Nitrous-oxide reductase is the bacterial copper enzyme that converts nitrous oxide to nitrogen gas. The target here was a portion of that protein, and the binder was a nanobody.

Target sequence: MGEPHYAQALPADVLKDKVAKIYPIEKNHHPDAVKSEKDARVERRGNEVHVYMTAIRSHFTPDNIEGIQVGDTVYFHVTNLEQDWDIPHGFAVFGSENAELLIMPGETKTLKWLPKKVGVYPFYCTDFCSALHQEMQGYVRVSEPGANVPISYGTGK

Starting nanobody: QVQLVESGGGLVQPGGSLRLSCAASGFTFPIILDNWYRQVPGQGLEWVTSIDKGGSTWYADSVKGRFTVSRDNPKSTVSLQMNSLKPEDTGVYYCMATTKGRGLYEHWGQGTQVTVSS

Predicted complex (target, then binder):
């Protein structure tokens, strides 16, 4: 008794999709790219703070950042790590005067932000990306000028 | 209609305590960050504390160790426990909620007065 036809081999065009998939991040040569979540980081360079961030459904890494102060220039270098070619992610920081990024799978883009007031500022995905889109945000604490709070950041959900 | 209502302000001696509450109603978009700000006489608005939907908290250096922010999800309230109060804590305390819909929006309460005097 043979197996049902449900166990037949996939058609050749479907097998090409399964065997030779090239992920979008493999084409990224951007110098500020973050190619895996473990490489996400925040670096202070004088008055500049560089946030090397990943975006993937349904979170940013890092998602909690401290040690920024009023007077810093903050650069968010955001890399979209989606493996599907059709899942973009947005990025914006509350208080950045409508600046936002649209980042296609495998791309890295930079948002420049000059925080003017002490507080906690959410950042969030501005593009509808999944059923968990509403859960895709993080937070930046901005301290007083001269507070010299050490950079610290969370890398987990 | 979206509404935030502060309560619990009053007059207290230095070293005393107060507990402020912020009751939220009418929100159709989720609140992702709750904040307390204060208006100190002769100064601009000063950030005091924040709490996110997951319970993470942040405090201004001037209040850290003395103030505790908390959320009571069944009652849709955010509270600010203020201990070891000082005259420089005098001001009008506002709650502010950041909601996430198509973008982020701020919603402010009307404020409650806290006076610390000897």
């Amino acid at each position: 008794m043979g197996e049902p036809h449900y166990a037949q081999a996939l058609p050749a065009d479907v097998l090409k999709d399964k065997v030779a998939k090239i992920y979008p991040i493999e084409k990224n040569h951007h110098p500020d790219a973050v190619k895996s979540e473990k490489d996400a980081r925040v670096e202070r360079r004088g008055n500049e703070v560089h946030v090397y961030m990943t975006a993937i459904r349904s979170h940013f890494t890092p998602d909690n950042i401290e040690g920024i102060q009023v007077g810093d220039t903050v650069y968010f270098h955001v890399t979209n790590l989606e493996q599907d070619w059709d899942i973009p992610h947005g990025f914006a920081v509350f208080g950045s005067e409508n600046a936002e990024l649209l980042i296609m799978p495998g791309e890295t883009k930079t948002l420049k932000w000059l925080p003017k007031k002490v507080g906690v500022y959410p950042f969030y995905c501005t593009d509808f990306c999944s059923a968990l889109h509403q859960e895709m945000q993080g937070y930046v604490r901005v301290s007083e000028p001269g507070a010299n709070v050490p950079i610290s950041y969370g890398t987990g959900k | 209609q979206v509404q935030l209502v502060e309560s619990g302000g009053g007059l207290v001696q230095p070293g005393g305590s107060l507990r402020l509450s912020c009751a939220a109603s009418g929100f159709t978009f989720p609140i992702i960050l709750d904040n307390w700000y204060r208006q100190v006489p002769g100064q601009g608005l000063e950030w005091v504390t924040s709490i996110d939907k997951g319970g993470s908290t942040w405090y201004a250096d001037s209040v850290k160790g003395r103030f505790t922010v908390s959320r009571d999800n069944p009652k849709s309230t955010v509270s600010l426990q203020m201990n070891s109060l000082k005259p420089e804590d005098t001001g009008v305390y506002y709650c502010m909620a950041t909601t996430k819909g198509r973008g982020l929006y701020e919603h402010w309460g009307q404020g409650t007065q806290v006076t610390v005097s000897s």

The site lay mostly on the target's strands, where Val120, Pro122, Tyr124 and Tyr139 offered a largely hydrophobic surface. Around it sat Phe94, the charged Glu66 and Arg141, and a polar stretch from His133 to Gln137. The nanobody met it with all three CDR loops and some framework residues. Numbering runs sequentially along each chain, rather than by an antibody scheme.

Every structure and binding outcome below was a computational prediction, not a measurement. Each variant made one swap in the incumbent, the best design up to that point.

## Variant 1: Leu104Met

The binder's Leu104, in CDR3, rested against the target's Phe94, Pro122 and Tyr124. The model predicted that Leu104Met left the interface about as strong as before, and the starting design remained the incumbent.

Methionine touched the same residues, suggesting that this patch accepted either flexible hydrophobic side chain. Elsewhere, the binder's Trp58 lost its hydrogen bond to the target's Glu66, at no evident net cost.

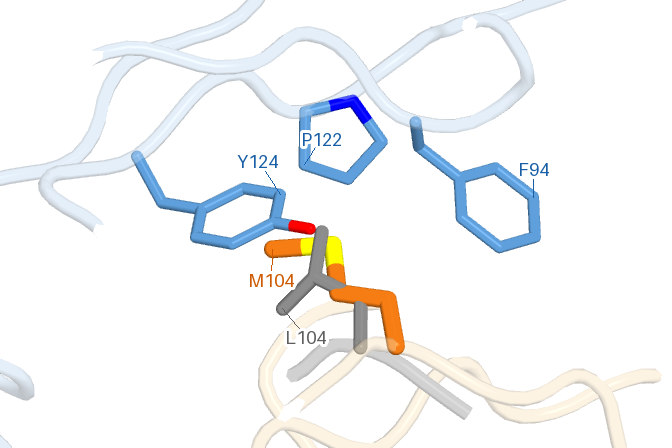
Leu104Met beside the target's Phe94, Pro122 and Tyr124, with the old side chain in gray, the new one in orange and target residues in blue. Dashes in these pictures mark polar contacts in a single prediction; some don't hold up in repeat predictions, and the text doesn't count them.

## Variant 2: Ser50Asp

Ser50, in the binder's CDR2, sat against the target's Val120. With Ser50Asp in place, the binder was predicted to fall far short of the incumbent.

The model could not place this variant with confidence, so its contacts were unknown. Aspartate is larger than serine and charged, and probably suited a close approach to a hydrophobic valine poorly.

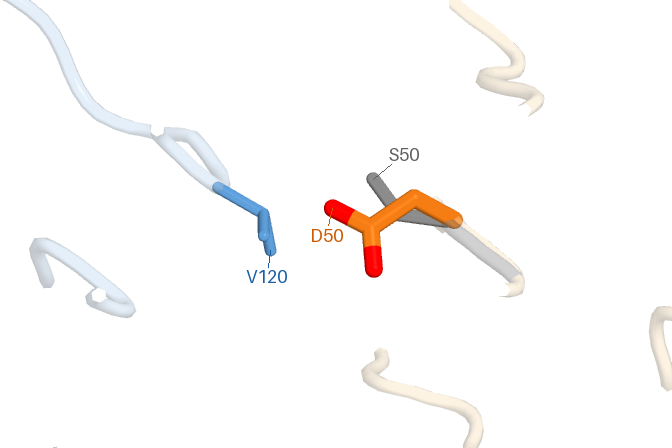
Ser50Asp near the target's Val120, with the variant laid onto the earlier design's pose.

## Variant 3: Lys53Leu

The binder's Lys53, also in CDR2, only grazed the target's Gln137. The Lys53Leu variant's affinity was estimated to be far lower than the incumbent's.

No reliable pose emerged, and so faint a contact hardly explained the drop. The target's Glu135 lay nearby, however, so leucine may have removed a useful attraction between opposite charges.

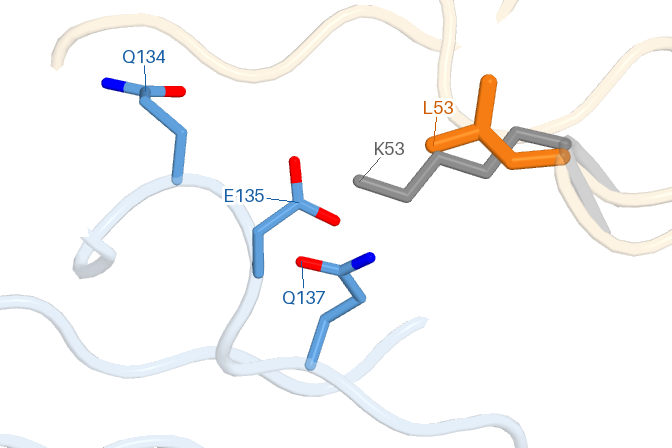
Lys53Leu laid onto the earlier design's pose, with the target's Gln134, Glu135 and Gln137.

## Variant 4: Ser50Pro

This swap returned to the binder's Ser50 and its contact with the target's Val120. According to the model, Ser50Pro greatly weakened the interface.

Again there was no trustworthy pose. Proline carries no charge, but it restricts the backbone and removes an amide hydrogen. Together with the aspartate result, this suggested a position that needed a small, neutral residue with ordinary backbone geometry.

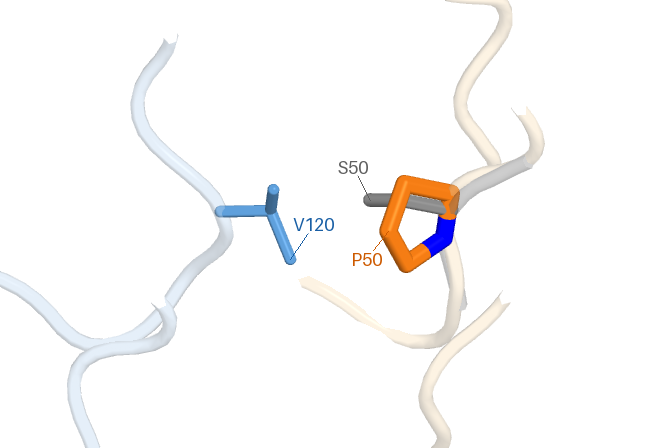
Ser50Pro and the target's Val120, shown by overlaying the variant on the earlier pose.

## Variant 5: Ile32Phe

In CDR1, the binder's Ile32 lay against the target's Pro122 and Gln137 and made a backbone hydrogen bond to Tyr139. Carrying Ile32Phe, the binder appeared in the predictions to underperform the incumbent badly.

Phenylalanine still touched Pro122 and Gln137, but the backbone bond disappeared. The binder's Lys100 also lost its hydrogen bond to Gln137, and its Leu104 came away from Pro122. The larger ring probably pried neighboring contacts apart.

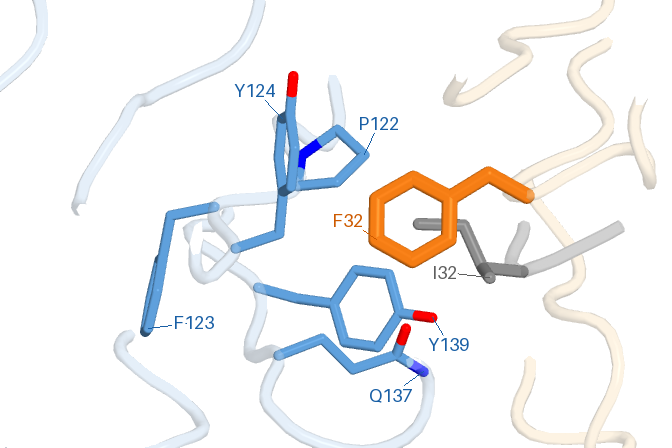
Ile32Phe among the target's Pro122, Phe123, Tyr124, Gln137 and Tyr139.

## Variant 6: Tyr59Trp

The binder's Tyr59, in CDR2, reached the target through a backbone hydrogen bond to Arg141. Estimated affinity for Tyr59Trp was lower than the incumbent's.

Tryptophan kept that bond and added no contact. The neighboring Trp58 lost its hydrogen bond to the target's Glu66, but Leu104Met had lost it too without a clear penalty, so the contacts left this decline unexplained.

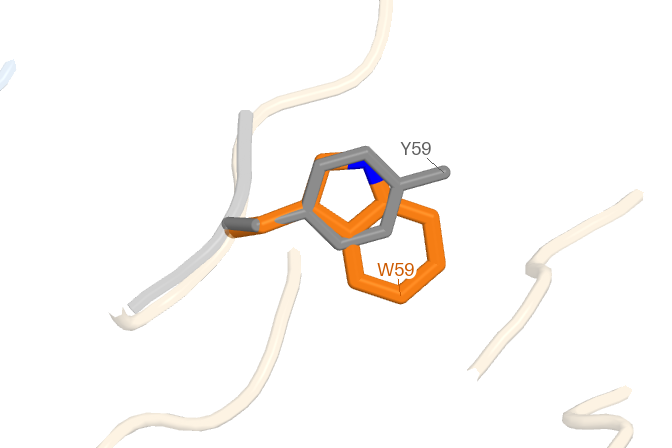
Tyr59Trp, with no target residue close enough to be drawn.

## Variant 7: Trp58Ile

The binder's Trp58 spread across the target's Val120, Tyr139 and Arg141 and hydrogen-bonded to Glu66. The model indicated that Trp58Ile weakened the interface severely.

It found no convincing pose. Isoleucine is hydrophobic too, but probably could not replace a broad, flat ring that covered both greasy surface and an arginine side chain.

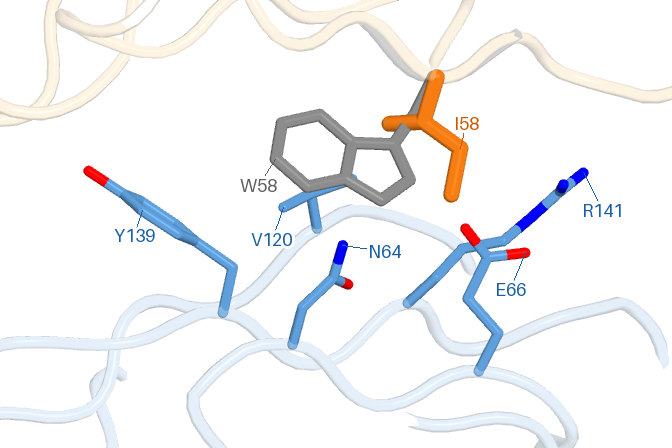
Trp58Ile overlaid on the earlier pose, with the target's Asn64, Glu66, Val120, Tyr139 and Arg141.

## Variant 8: Asp52Asn

Asp52, in the binder's CDR2, leaned on the target's Tyr139. With Asp52Asn in place, the binder was predicted to outbind the incumbent, and this variant became the new incumbent.

Asparagine made the same contact, so no added interaction accounted for the gain. It has nearly the shape of aspartate without the charge, and a neutral amide may have been cheaper to shield from water beside an aromatic ring.

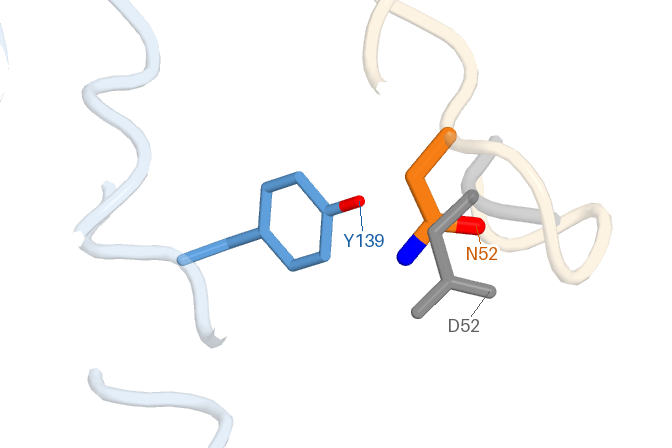
Asp52Asn next to the target's Tyr139.

## Variant 9: Gly103Leu

The binder's Gly103, in CDR3, brushed the target's Tyr6 and Tyr124. The Gly103Leu variant's computed affinity was close to that of the incumbent, which kept its place.

Leucine made only a glancing contact with Tyr124. There seemed to be room for a side chain here, but little for it to grip.

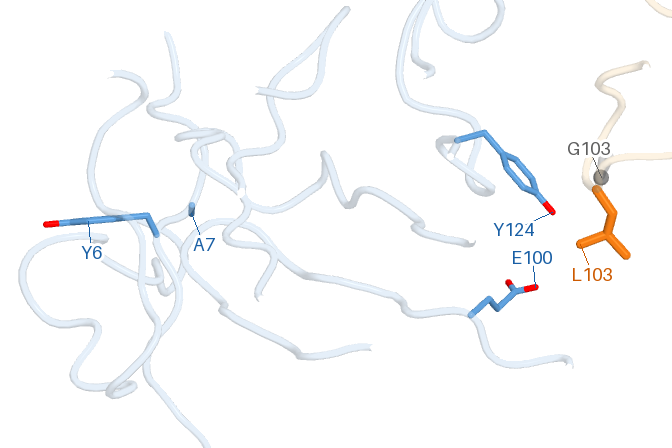
Gly103Leu with the target's Tyr6, Ala7, Glu100 and Tyr124.

## Variant 10: Gly101Trp

Gly101, in the same binder loop, had no consistent contact with the target. In the model, Gly101Trp left binding strength essentially intact, and the swap was not kept.

Tryptophan found no lasting partner either. Even this large ring apparently stayed clear of the interface.

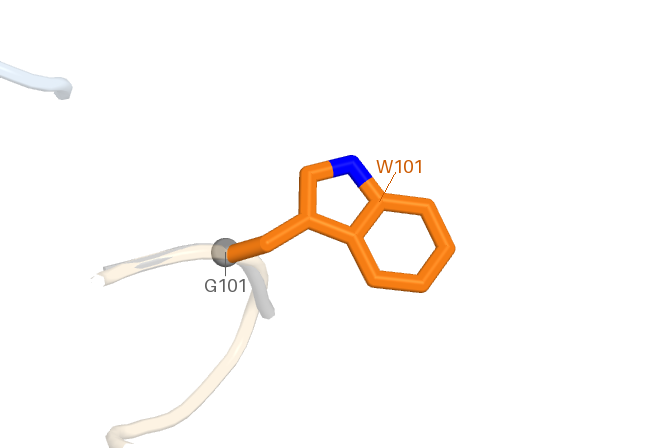
Gly101Trp, with no target residue near enough to appear.

## Variant 11: Asn52Tyr

The binder's recently introduced Asn52 rested on the target's Tyr139. With Asn52Tyr, the binder was expected to bind far less well than the incumbent.

Tyrosine still touched Tyr139, but the binder's Ile32 lost its backbone bond to that residue and Leu33 lost contact with it. The binder's Trp47 left the target's Val120, while its Lys64 came close to the target's similarly charged Arg141. The bulky ring likely shifted the whole nanobody, implying that this position favored a compact side chain as well as a neutral one.

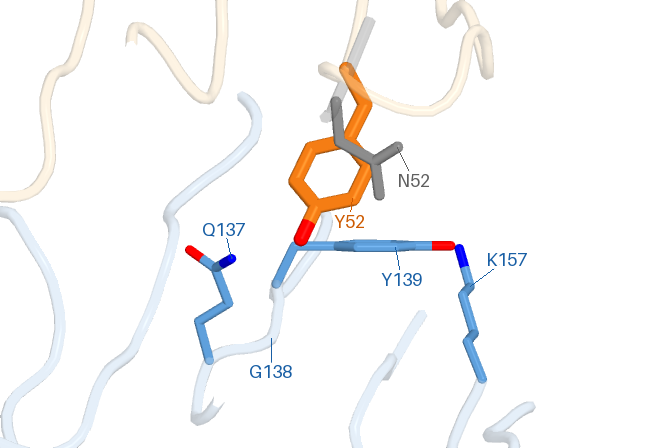
Asn52Tyr with the target's Gln137, Gly138, Tyr139 and Lys157.

## Variant 12: Ser56Arg

Ser56, in the binder's CDR2, made no stable contact with the target. The Ser56Arg variant's affinity was estimated to be higher than the incumbent's, so it took over, carrying Asn52 along.

Arginine lay against the target's Asn64 and formed a salt bridge with Glu66. Its length and positive charge probably let it reach an acidic partner that serine could not, extending the interface at its edge.

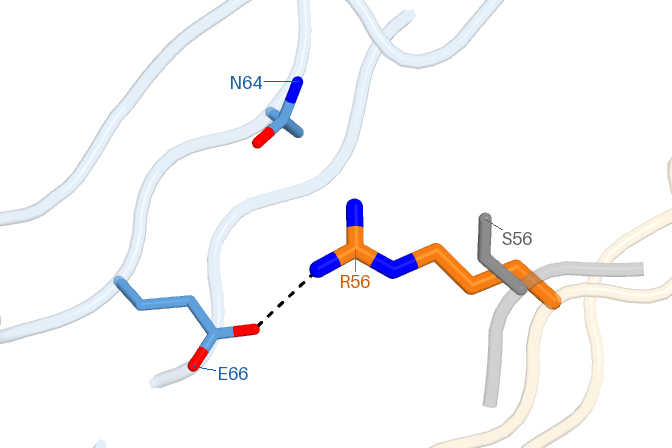
Ser56Arg beside the target's Asn64 and Glu66.

## Variant 13: Leu33Tyr

The binder's Leu33, in CDR1, nestled among the target's Val120, Pro122 and Tyr139. The model predicted that Leu33Tyr sharply weakened the interface.

The variant had no dependable pose. A rigid ring with a polar hydroxyl was probably too much for a hydrophobic spot that leucine already filled.

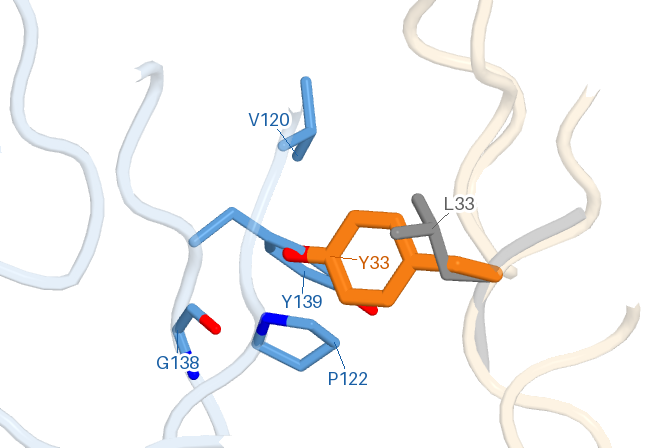
Leu33Tyr placed on the earlier pose, with the target's Val120, Pro122, Gly138 and Tyr139.

## Variant 14: Pro30Ile

Pro30, also in the binder's CDR1, had no regular partner on the target. With Pro30Ile in place, the binder appeared to match the incumbent in predicted binding, and proline stayed.

Isoleucine did gain a contact with the target's Gln134. Touching a polar side chain at the rim presumably offered little hydrophobic reward.

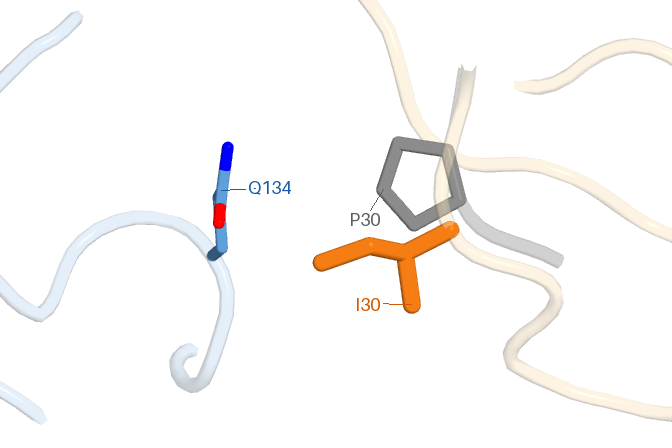
Pro30Ile near the target's Gln134.

## Variant 15: Arg102Gly

The binder's Arg102, in CDR3, just skimmed the target's Tyr124. Estimated affinity for Arg102Gly was about level with the incumbent's, and the swap was not carried forward.

Glycine made no persistent contact. Removing a whole charged side chain with so little effect suggested that it had contributed little.

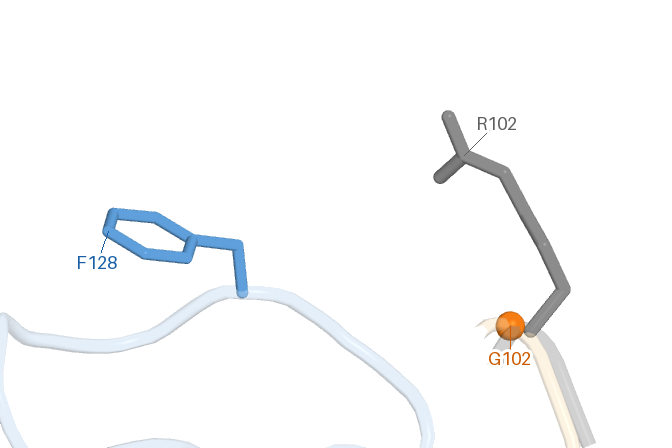
Arg102Gly with the target's Phe128.

## What this target wants

The best design overall was Asp52Asn + Ser56Arg, predicted to bind far better than the starting nanobody, with a confidently modelled interface.

Final nanobody: QVQLVESGGGLVQPGGSLRLSCAASGFTFPIILDNWYRQVPGQGLEWVTSINKGGRTWYADSVKGRFTVSRDNPKSTVSLQMNSLKPEDTGVYYCMATTKGRGLYEHWGQGTQVTVSS

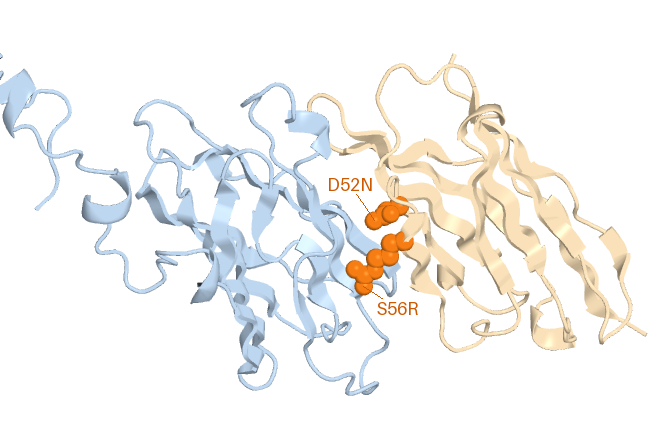
The final complex, with the target in pale blue, the binder in pale orange and the side chains that differ from the start as orange spheres.

The predictions favored a closely fitted core over the target's Val120, Pro122 and Tyr139. On the binder, that meant aliphatic Ile32 and Leu33, small Ser50, compact and neutral Asn52, and the broad ring of Trp58. At binder position 104, either leucine or methionine covered the target's Phe94, Pro122 and Tyr124.

Around that core, they favored positive side chains facing acidic ones. In the final model, the binder's Arg56 paired with the target's Glu66, and its Lys53 with Glu135, which offered a likely reason for the cost of Lys53Leu. The binder's Trp47, Asp61, Lys100 and Glu106 also held contacts, including a salt bridge from Asp61 to the target's Arg141, but were never varied.

The predictions argued against aromatic rings at binder positions 32, 33 and 52, aspartate or proline at 50, isoleucine at 58, leucine at 53 and tryptophan at 59. Swaps at 30 and 101 to 103 made little difference. The modelled gains came from removing a charge beside the core and adding one where the target offered a partner.